The target was a calcium-binding protein from Streptomyces. Its site was a mostly helical surface that mixed small nonpolar side chains with polar and acidic ones.

Target sequence: MSELLNQKYARLFSLLDANGDGVIAEDDFTLMAGRCIAAVGGEQPVKGQAYAAEMANYWQALRETADTDGDGRIDKEEFRAAVRHVSDNFDTLIGPLYEAGFRLADHDDDGLVGKEDFVTVLTAIGVPAHDAGPAFDSLAGPDGQLTRDQLMSAAGGYYRDDDPANTSSHLLFGAL

Starting minibinder, 66 residues: SPADALARLIFKIAQATLRRFAHVPDFREYFFERSISALERSGADPDLVRDKIRQVRELYEELKAA

Predicted structure:
């Protein structure tokens, strides 16, 4: 596994491991989904429920891959190995979570997410605001809007692209 | 094969997810349909795909009837 992918997977783990105890479980995914839903606001319970369901599904994919001892807890090394494996099938196993996240942030259902909404979701995930703005700027088009396809491409690149020269997707969850 | 391994993983996820949302009809149907589509697109052995689709459908109908 490349050093770049290793750094990105460590960032993902740290965002999920909210209490910093070096272990994640289903509750960490439930809590993250809840924070994102609460931060976005607006009364769209179906979108929130869909996002929570996709987050639970993402946890299930990692759990089934991460050879756990049956206690439903995975450590940093198991997580990195599981994400690396699951990322080979990003579109099927991870992508639906990011599609649901995009829909959650797309308040007016116009297929576009602005900087304010993007930063709101990323800061709820745990990315510092000073990193979230530049992450948006690296991904959005010249009109300052982010499309579904732009987000999905960036997410796919974050999980799979190990070329340091392709910097835009590497900032998705803040500077490494 | 890597495709067979993917289909088996999709199947395990489908079982857990359908049970998790058994009492939420819209999500039960959504994840059922998505699971069938993912199995069909897995590229796995056709007999394996048919067998897993059958099992997912049986579980879906069982949960729907309960």
């Amino acid at each position: 596994m490349s050093e770049l992918l290793n750094q990105k997977y460590a960032r993902l783990f740290s965002l999920l491991d909210a209490n910093g105890d070096g272990v994640i479980a289903e509750d960490d995914f439930t809590l993250m989904a809840g924070r994102c839903i609460a931060a976005v606001g607006g009364e769209q319970p179906v979108k929130g429920q869909a996002y929570a369901a996709e987050m639970a599904n993402y946890w299930q994919a990692l759990r089934e891959t991460a050879d756990t001892d049956g206690d439903g807890r995975i450590d940093k090394e198991e997580f990195r190995a599981a994400v690396r494996h699951v990322s080979d099938n990003f579109d099927t196993l991870i992508g639906p979570l990011y599609e649901a996240g995009f829909r959650l942030a797309d308040h007016d259902d116009d297929g576009l997410v602005g900087k304010e909404d993007f930063v709101t979701v990323l800061t709820a995930i745990g990315v510092p605001a000073h990193d979230a703005g530049p992450a948006f700027d690296s991904l959005a088009g010249p009109d300052g809007q982010l499309t579904r396809d732009q987000l999905m491409s960036a997410a796919g690149g974050y999980y799979r692209d190990d070329d340091p020269a392709n910097t835009s997707s590497h900032l998705l969850f803040g500077a490494l | 094969s890597p495709a067979d391994a993917l289909a088996r993983l999709i199947f395990k996820i489908a079982q857990a997810t359908l049970r998790r949302f058994a009492h939420v009809p819209d999500f039960r149907e959504y994840f059922f349909e998505r699971s069938i589509s993912a199995l069909e697109r897995s590229g796995a052995d056709p007999d394996l795909v048919r067998d897993k689709i059958r099992q997912v459908r049986e579980l879906y109908e069982e949960l729907k009837a309960a």

All structures and binding effects described here were predicted by computation, and none was measured.

The binder presented two helices to the site. Along the first, L6 rested against target N89, I10 against target T92, L9 and K12 against target E64, and I13 against target A61. Further on, binder A16 met target Q60, T17 hydrogen-bonded to target N57, R20 formed a salt bridge with target E26, and F21 covered target A53. The second helix contributed F27, Y30, F31 and R34. Each round tested a substitution against the working design, the best sequence up to that point.

Round 1 tested R34Y, and the predicted effect was strongly negative. Binder R34 had formed a salt bridge with target E54 and leaned on target P96. With tyrosine, the complex could not be modelled reliably, so the new contacts were unknown. Loss of the positive charge was a plausible cause.

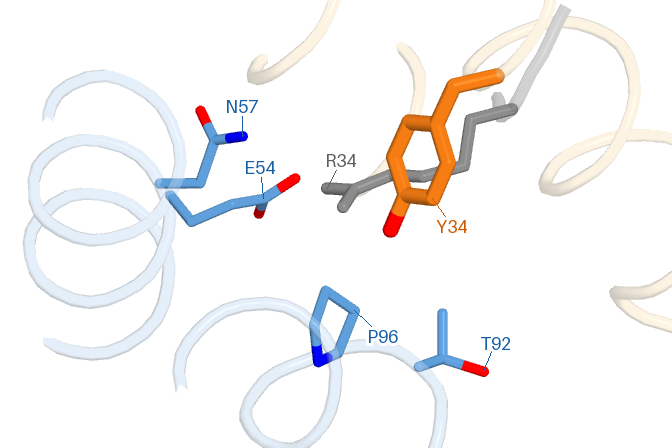
R34Y near target E54, N57, T92 and P96, with the old side chain in gray, the new one in orange and target residues in blue. These views use one predicted model apiece and draw its polar contacts as dashes; the discussion ignores those that don't recur across predictions.

In round 2, I13L had an essentially neutral predicted effect. Isoleucine had touched target A61, while leucine also reached target N57 and Q60. The two side chains are alike in size and hydrophobicity, and the wider contact brought no clear advantage. The working design kept I13.

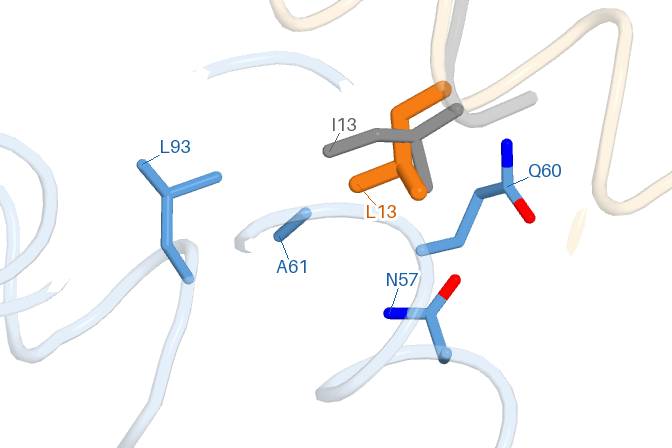
I13L with target N57, Q60, A61 and L93.

I13W followed in round 3, with a large negative predicted effect. No dependable binding geometry emerged. The indole ring was probably too bulky for the space that isoleucine had occupied beside target A61.

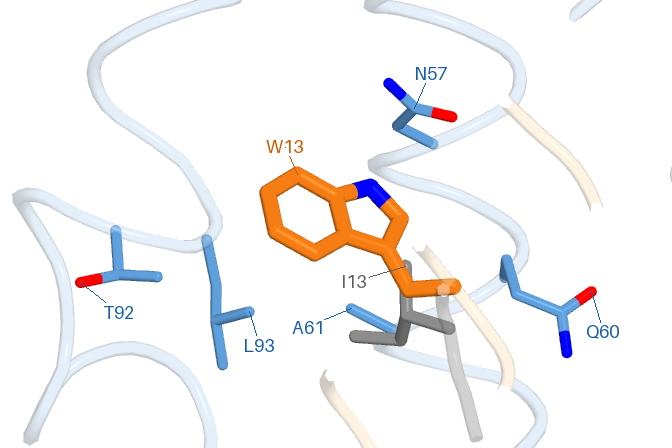
I13W among target N57, Q60, A61, T92 and L93.

For K12F, in round 4, the predicted effect was sharply negative. Binder K12 had lain against target E64, and the variant's placement on the target was uncertain. Although no salt bridge had been modelled there, a flexible, positive side chain may have suited the acidic neighbor better than an aromatic ring.

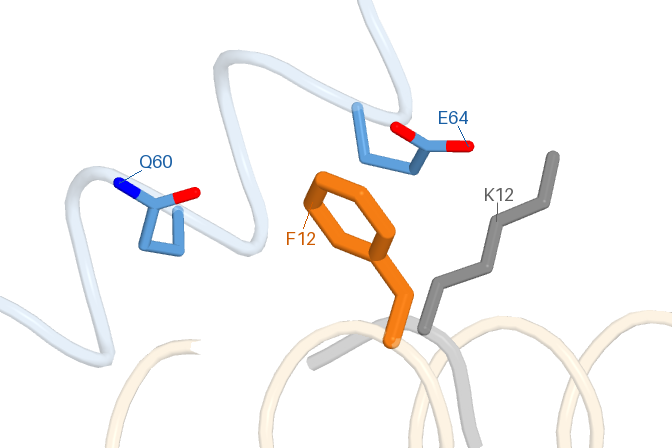
K12F beside target Q60 and E64.

Round 5 introduced L9A, whose predicted effect was negative. Leucine had rested on target E64, whereas the alanine variant gave no trustworthy arrangement of the complex. A lone methyl group presumably fell short of the surface that leucine had covered.

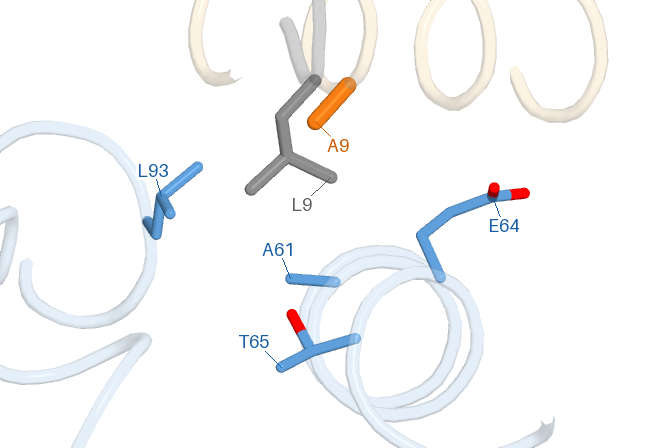
L9A with target A61, E64, T65 and L93.

The predicted effect of R34L in round 6 was strongly negative. The binder could not be placed with confidence. Leucine might in principle have supplied a nonpolar contact with target P96, but like tyrosine it could not replace the salt bridge to target E54.

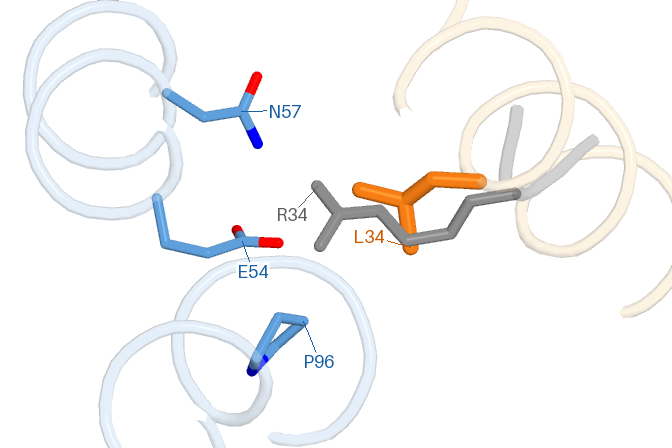
R34L near target E54, N57 and P96.

Round 7, I13D, gave a large negative predicted effect. The new contacts could not be established. Aspartate replaced the hydrophobic contact on target A61 with a charged group, which was likely costly to remove from water and may have been repelled by target E64.

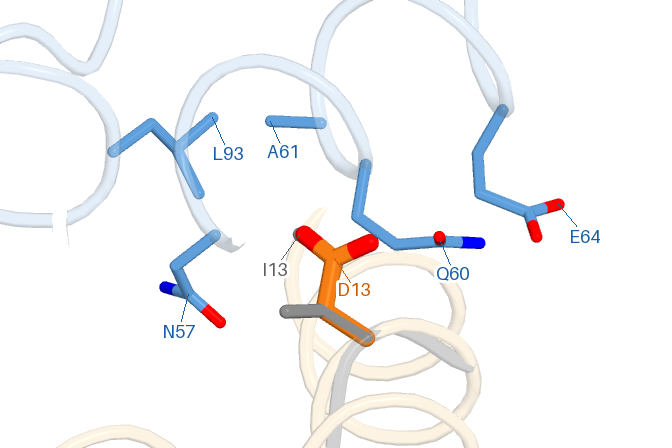
I13D laid onto the earlier design's pose, with target N57, Q60, A61, E64 and L93.

With R20K in round 8, the predicted effect was positive. Lysine kept both the salt bridge to target E26 and the contact with target A56, so the contacts did not explain its advantage over arginine. R20K entered the working design.

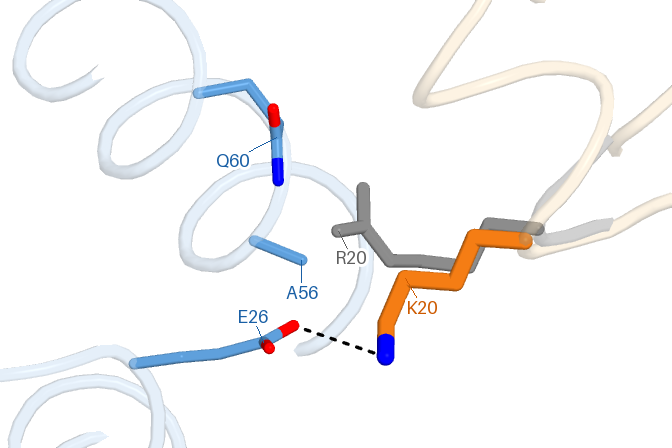
R20K beside target E26, A56 and Q60.

In round 9, R34P produced a strongly negative predicted effect and left the binding mode unresolved. Proline removed the charge that had paired with target E54 and may also have distorted the binder's second helix. The missing charge was common to all three replacements at this position.

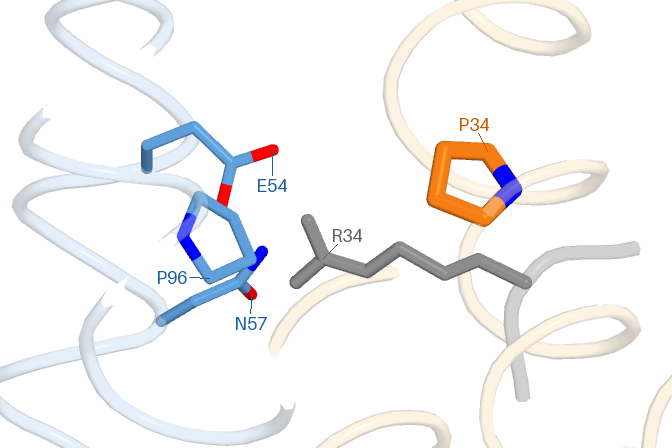
R34P with target E54, N57 and P96.

Round 10 tested F31V, and the predicted effect was strongly positive. Phenylalanine had pressed against target A53, E54 and N57, while valine only grazed A53. Binder F27 also lost its contacts with target A50 and A53. The first helix gained, however: binder L9 reached target L93, I13 reached target N57, and T17 reached target A56. This suggested that the large ring had propped the binder away from the site, and that removing it let the first helix settle closer. F31V was carried forward with R20K.

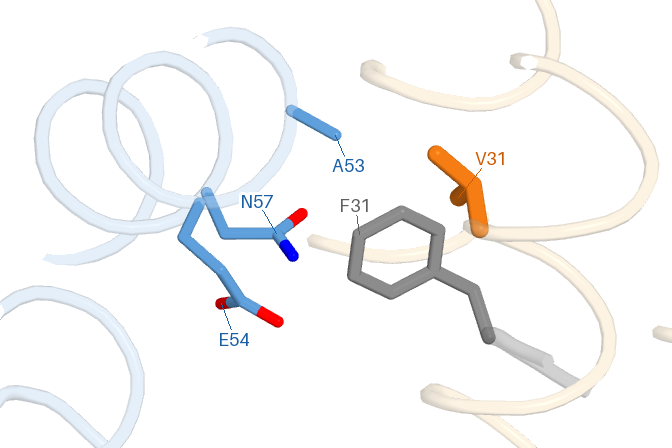
F31V facing target A53, E54 and N57.

K20N, in round 11, had a negative predicted effect. The salt bridge to target E26 became a hydrogen bond, and the side chain no longer met target A56. Binder L9 lost target L93, and binder T17 lost its packing against target A56 and N57. A short, neutral amide seemed a poorer anchor for this helix.

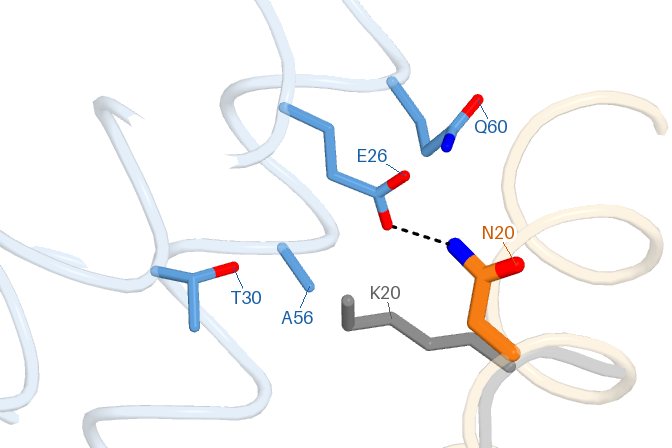
K20N near target E26, T30, A56 and Q60.

Round 12 tried K20H, for which the predicted effect was also negative. Histidine made only marginal contact with target E26, and binder L9 and T17 suffered the same losses as with asparagine. Being shorter than lysine and mostly uncharged at neutral pH, histidine apparently lacked the reach and charge for this position.

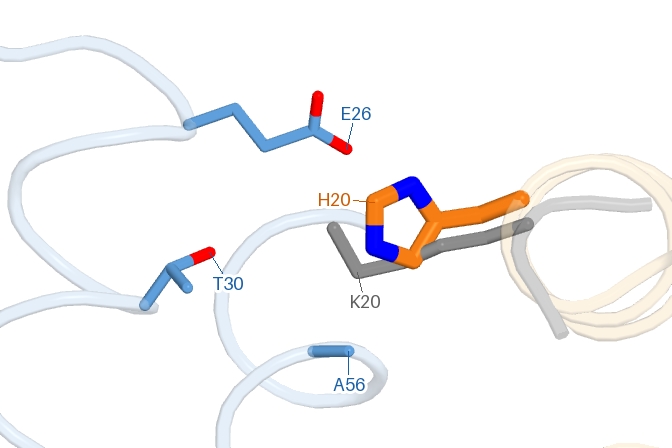
K20H beside target E26, T30 and A56.

The predicted effect of T17Q in round 13 was negative. Threonine had touched target A56 and N57 and hydrogen-bonded to the latter, while glutamine retained only A56. Contacts also disappeared between binder L9 and target L93, binder I13 and target N57, and binder K20 and target A56. The longer side chain probably fitted poorly where the helices ran close together.

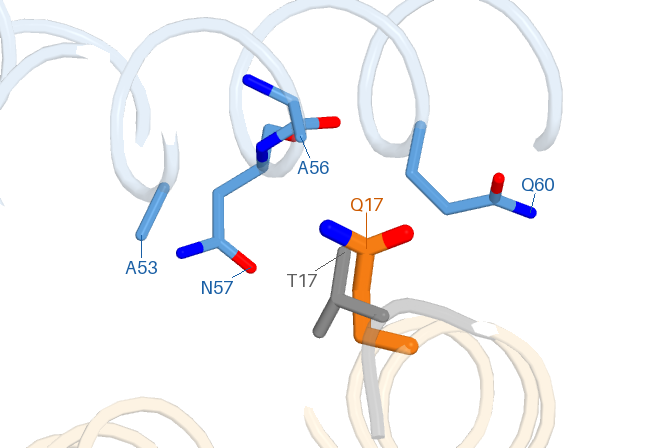
T17Q with target A53, A56, N57 and Q60.

In round 14, F27A gave a positive predicted effect. The ring had lain against target Q49 and A52, whereas alanine just brushed Q49. Binder F21 took over the contact with target A52 and binder V24 moved against target Q49, although binder T17 lost target A56. As at binder position 31, trimming a ring appeared to let other residues fit better. F27A joined the working design.

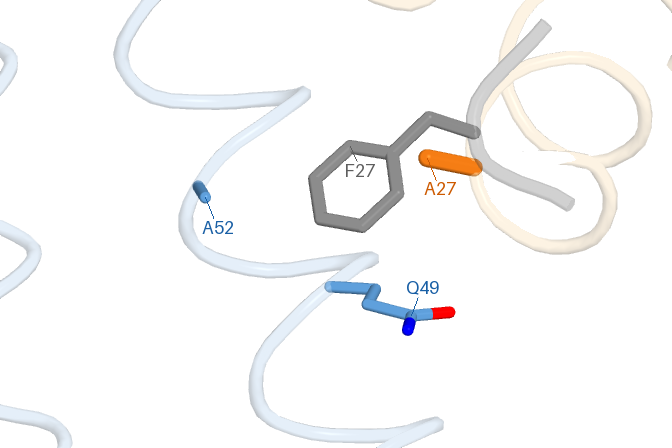
F27A next to target Q49 and A52.

Round 15, G43D, was neutral in its predicted effect. Neither glycine nor aspartate at this binder loop position made lasting contact with the target, consistent with the lack of change. The substitution was not kept.

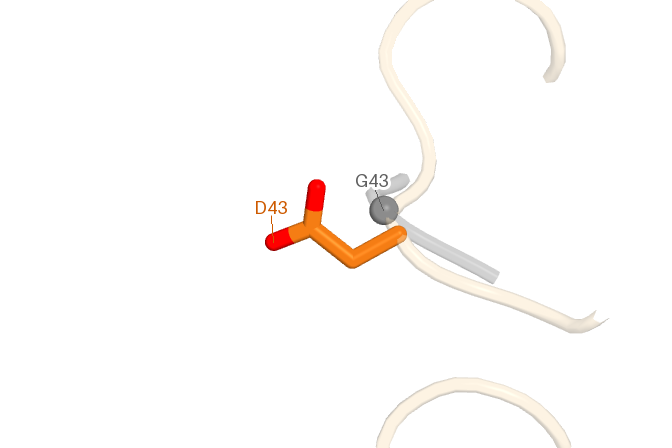
G43D, with no target residue close enough to be drawn.

For A27S in round 16, the predicted effect was negligible. Serine skimmed target Q49 much as alanine had, although binder V24 lost its contact with that residue. Either small side chain seemed acceptable, and the working design retained alanine.

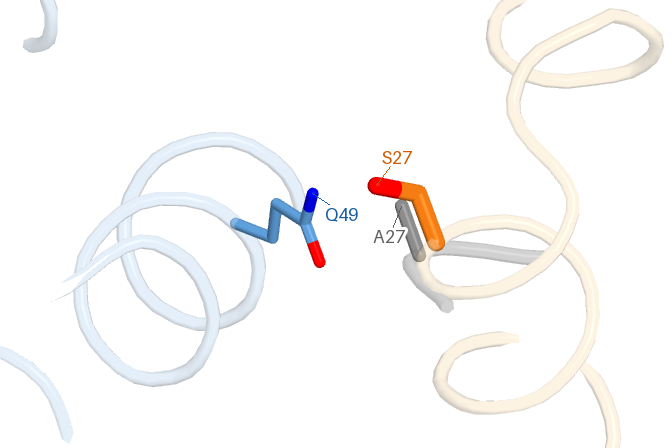
A27S beside target Q49.

Y30R came in round 17, with a strongly negative predicted effect. Tyrosine had covered target A50, A53 and E54 and hydrogen-bonded to E54. Arginine kept only the contact with target A50 and brought its positive charge close to target R103. Lost packing, the lost hydrogen bond and repulsion may all have contributed.

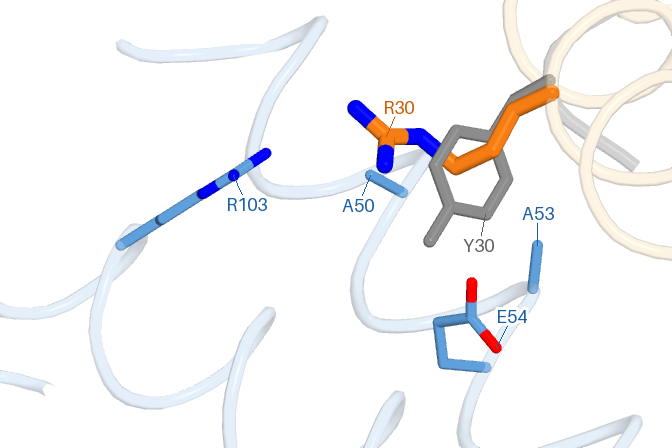
Y30R with target A50, A53, E54 and R103.

Round 18 tested I13Q, and the predicted effect was about neutral. Isoleucine had contacted target N57, Q60 and A61, while glutamine lay against N57 and hydrogen-bonded to its backbone. Binder L6, L9 and T17 gained target T92, A61 and A53, respectively, and binder L9, F21 and R34 lost target E64, A56 and P96. The gains and losses apparently balanced, and I13 stayed.

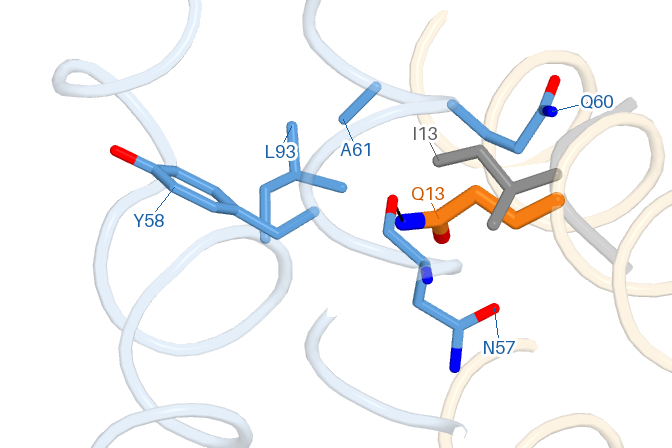
I13Q among target N57, Y58, Q60, A61 and L93.

The best design overall was R20K+F27A+F31V. Relative to the start, the combined predicted effect was strongly positive, and the interface was modelled with confidence.

Final sequence: SPADALARLIFKIAQATLRKFAHVPDAREYVFERSISALERSGADPDLVRDKIRQVRELYEELKAA

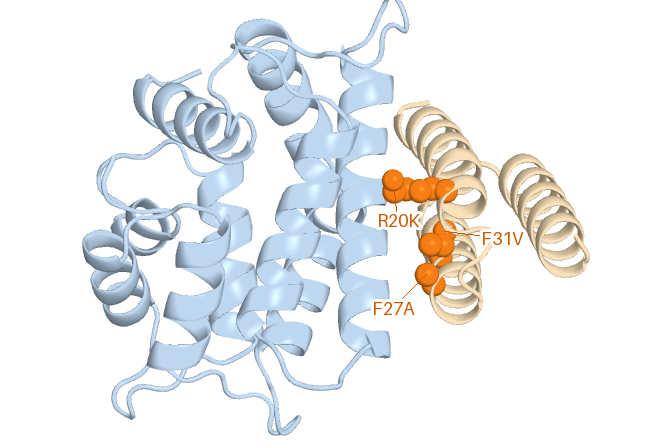
The whole final complex, with the target in pale blue, the binder in pale orange and the side chains that differ from the start as orange spheres.

Against this target, the predictions favored long, positive side chains opposite the site's glutamates: binder R34 at target E54, binder K20 at target E26, and binder K12 beside target E64. At binder position 20, lysine ranked above arginine, and in the final design it also hydrogen-bonded to target T30. Binder T17 supplied a compact hydrogen-bonding partner for target N57, and binder Y30 combined aromatic packing over target A50 and A53 with a hydrogen bond to target E54. Binder position 9 preferred leucine to alanine, and position 13 accepted medium-sized, uncharged isoleucine, leucine or glutamine.

The predictions also favored less bulk on the binder's second helix, with valine at 31 and alanine or serine at 27, even though these residues hardly met the target themselves. The binder choices to avoid were phenylalanine at those two positions, tryptophan or aspartate at 13, glutamine at 17, arginine at 30, and loss of the positive charge at 12, 20 or 34.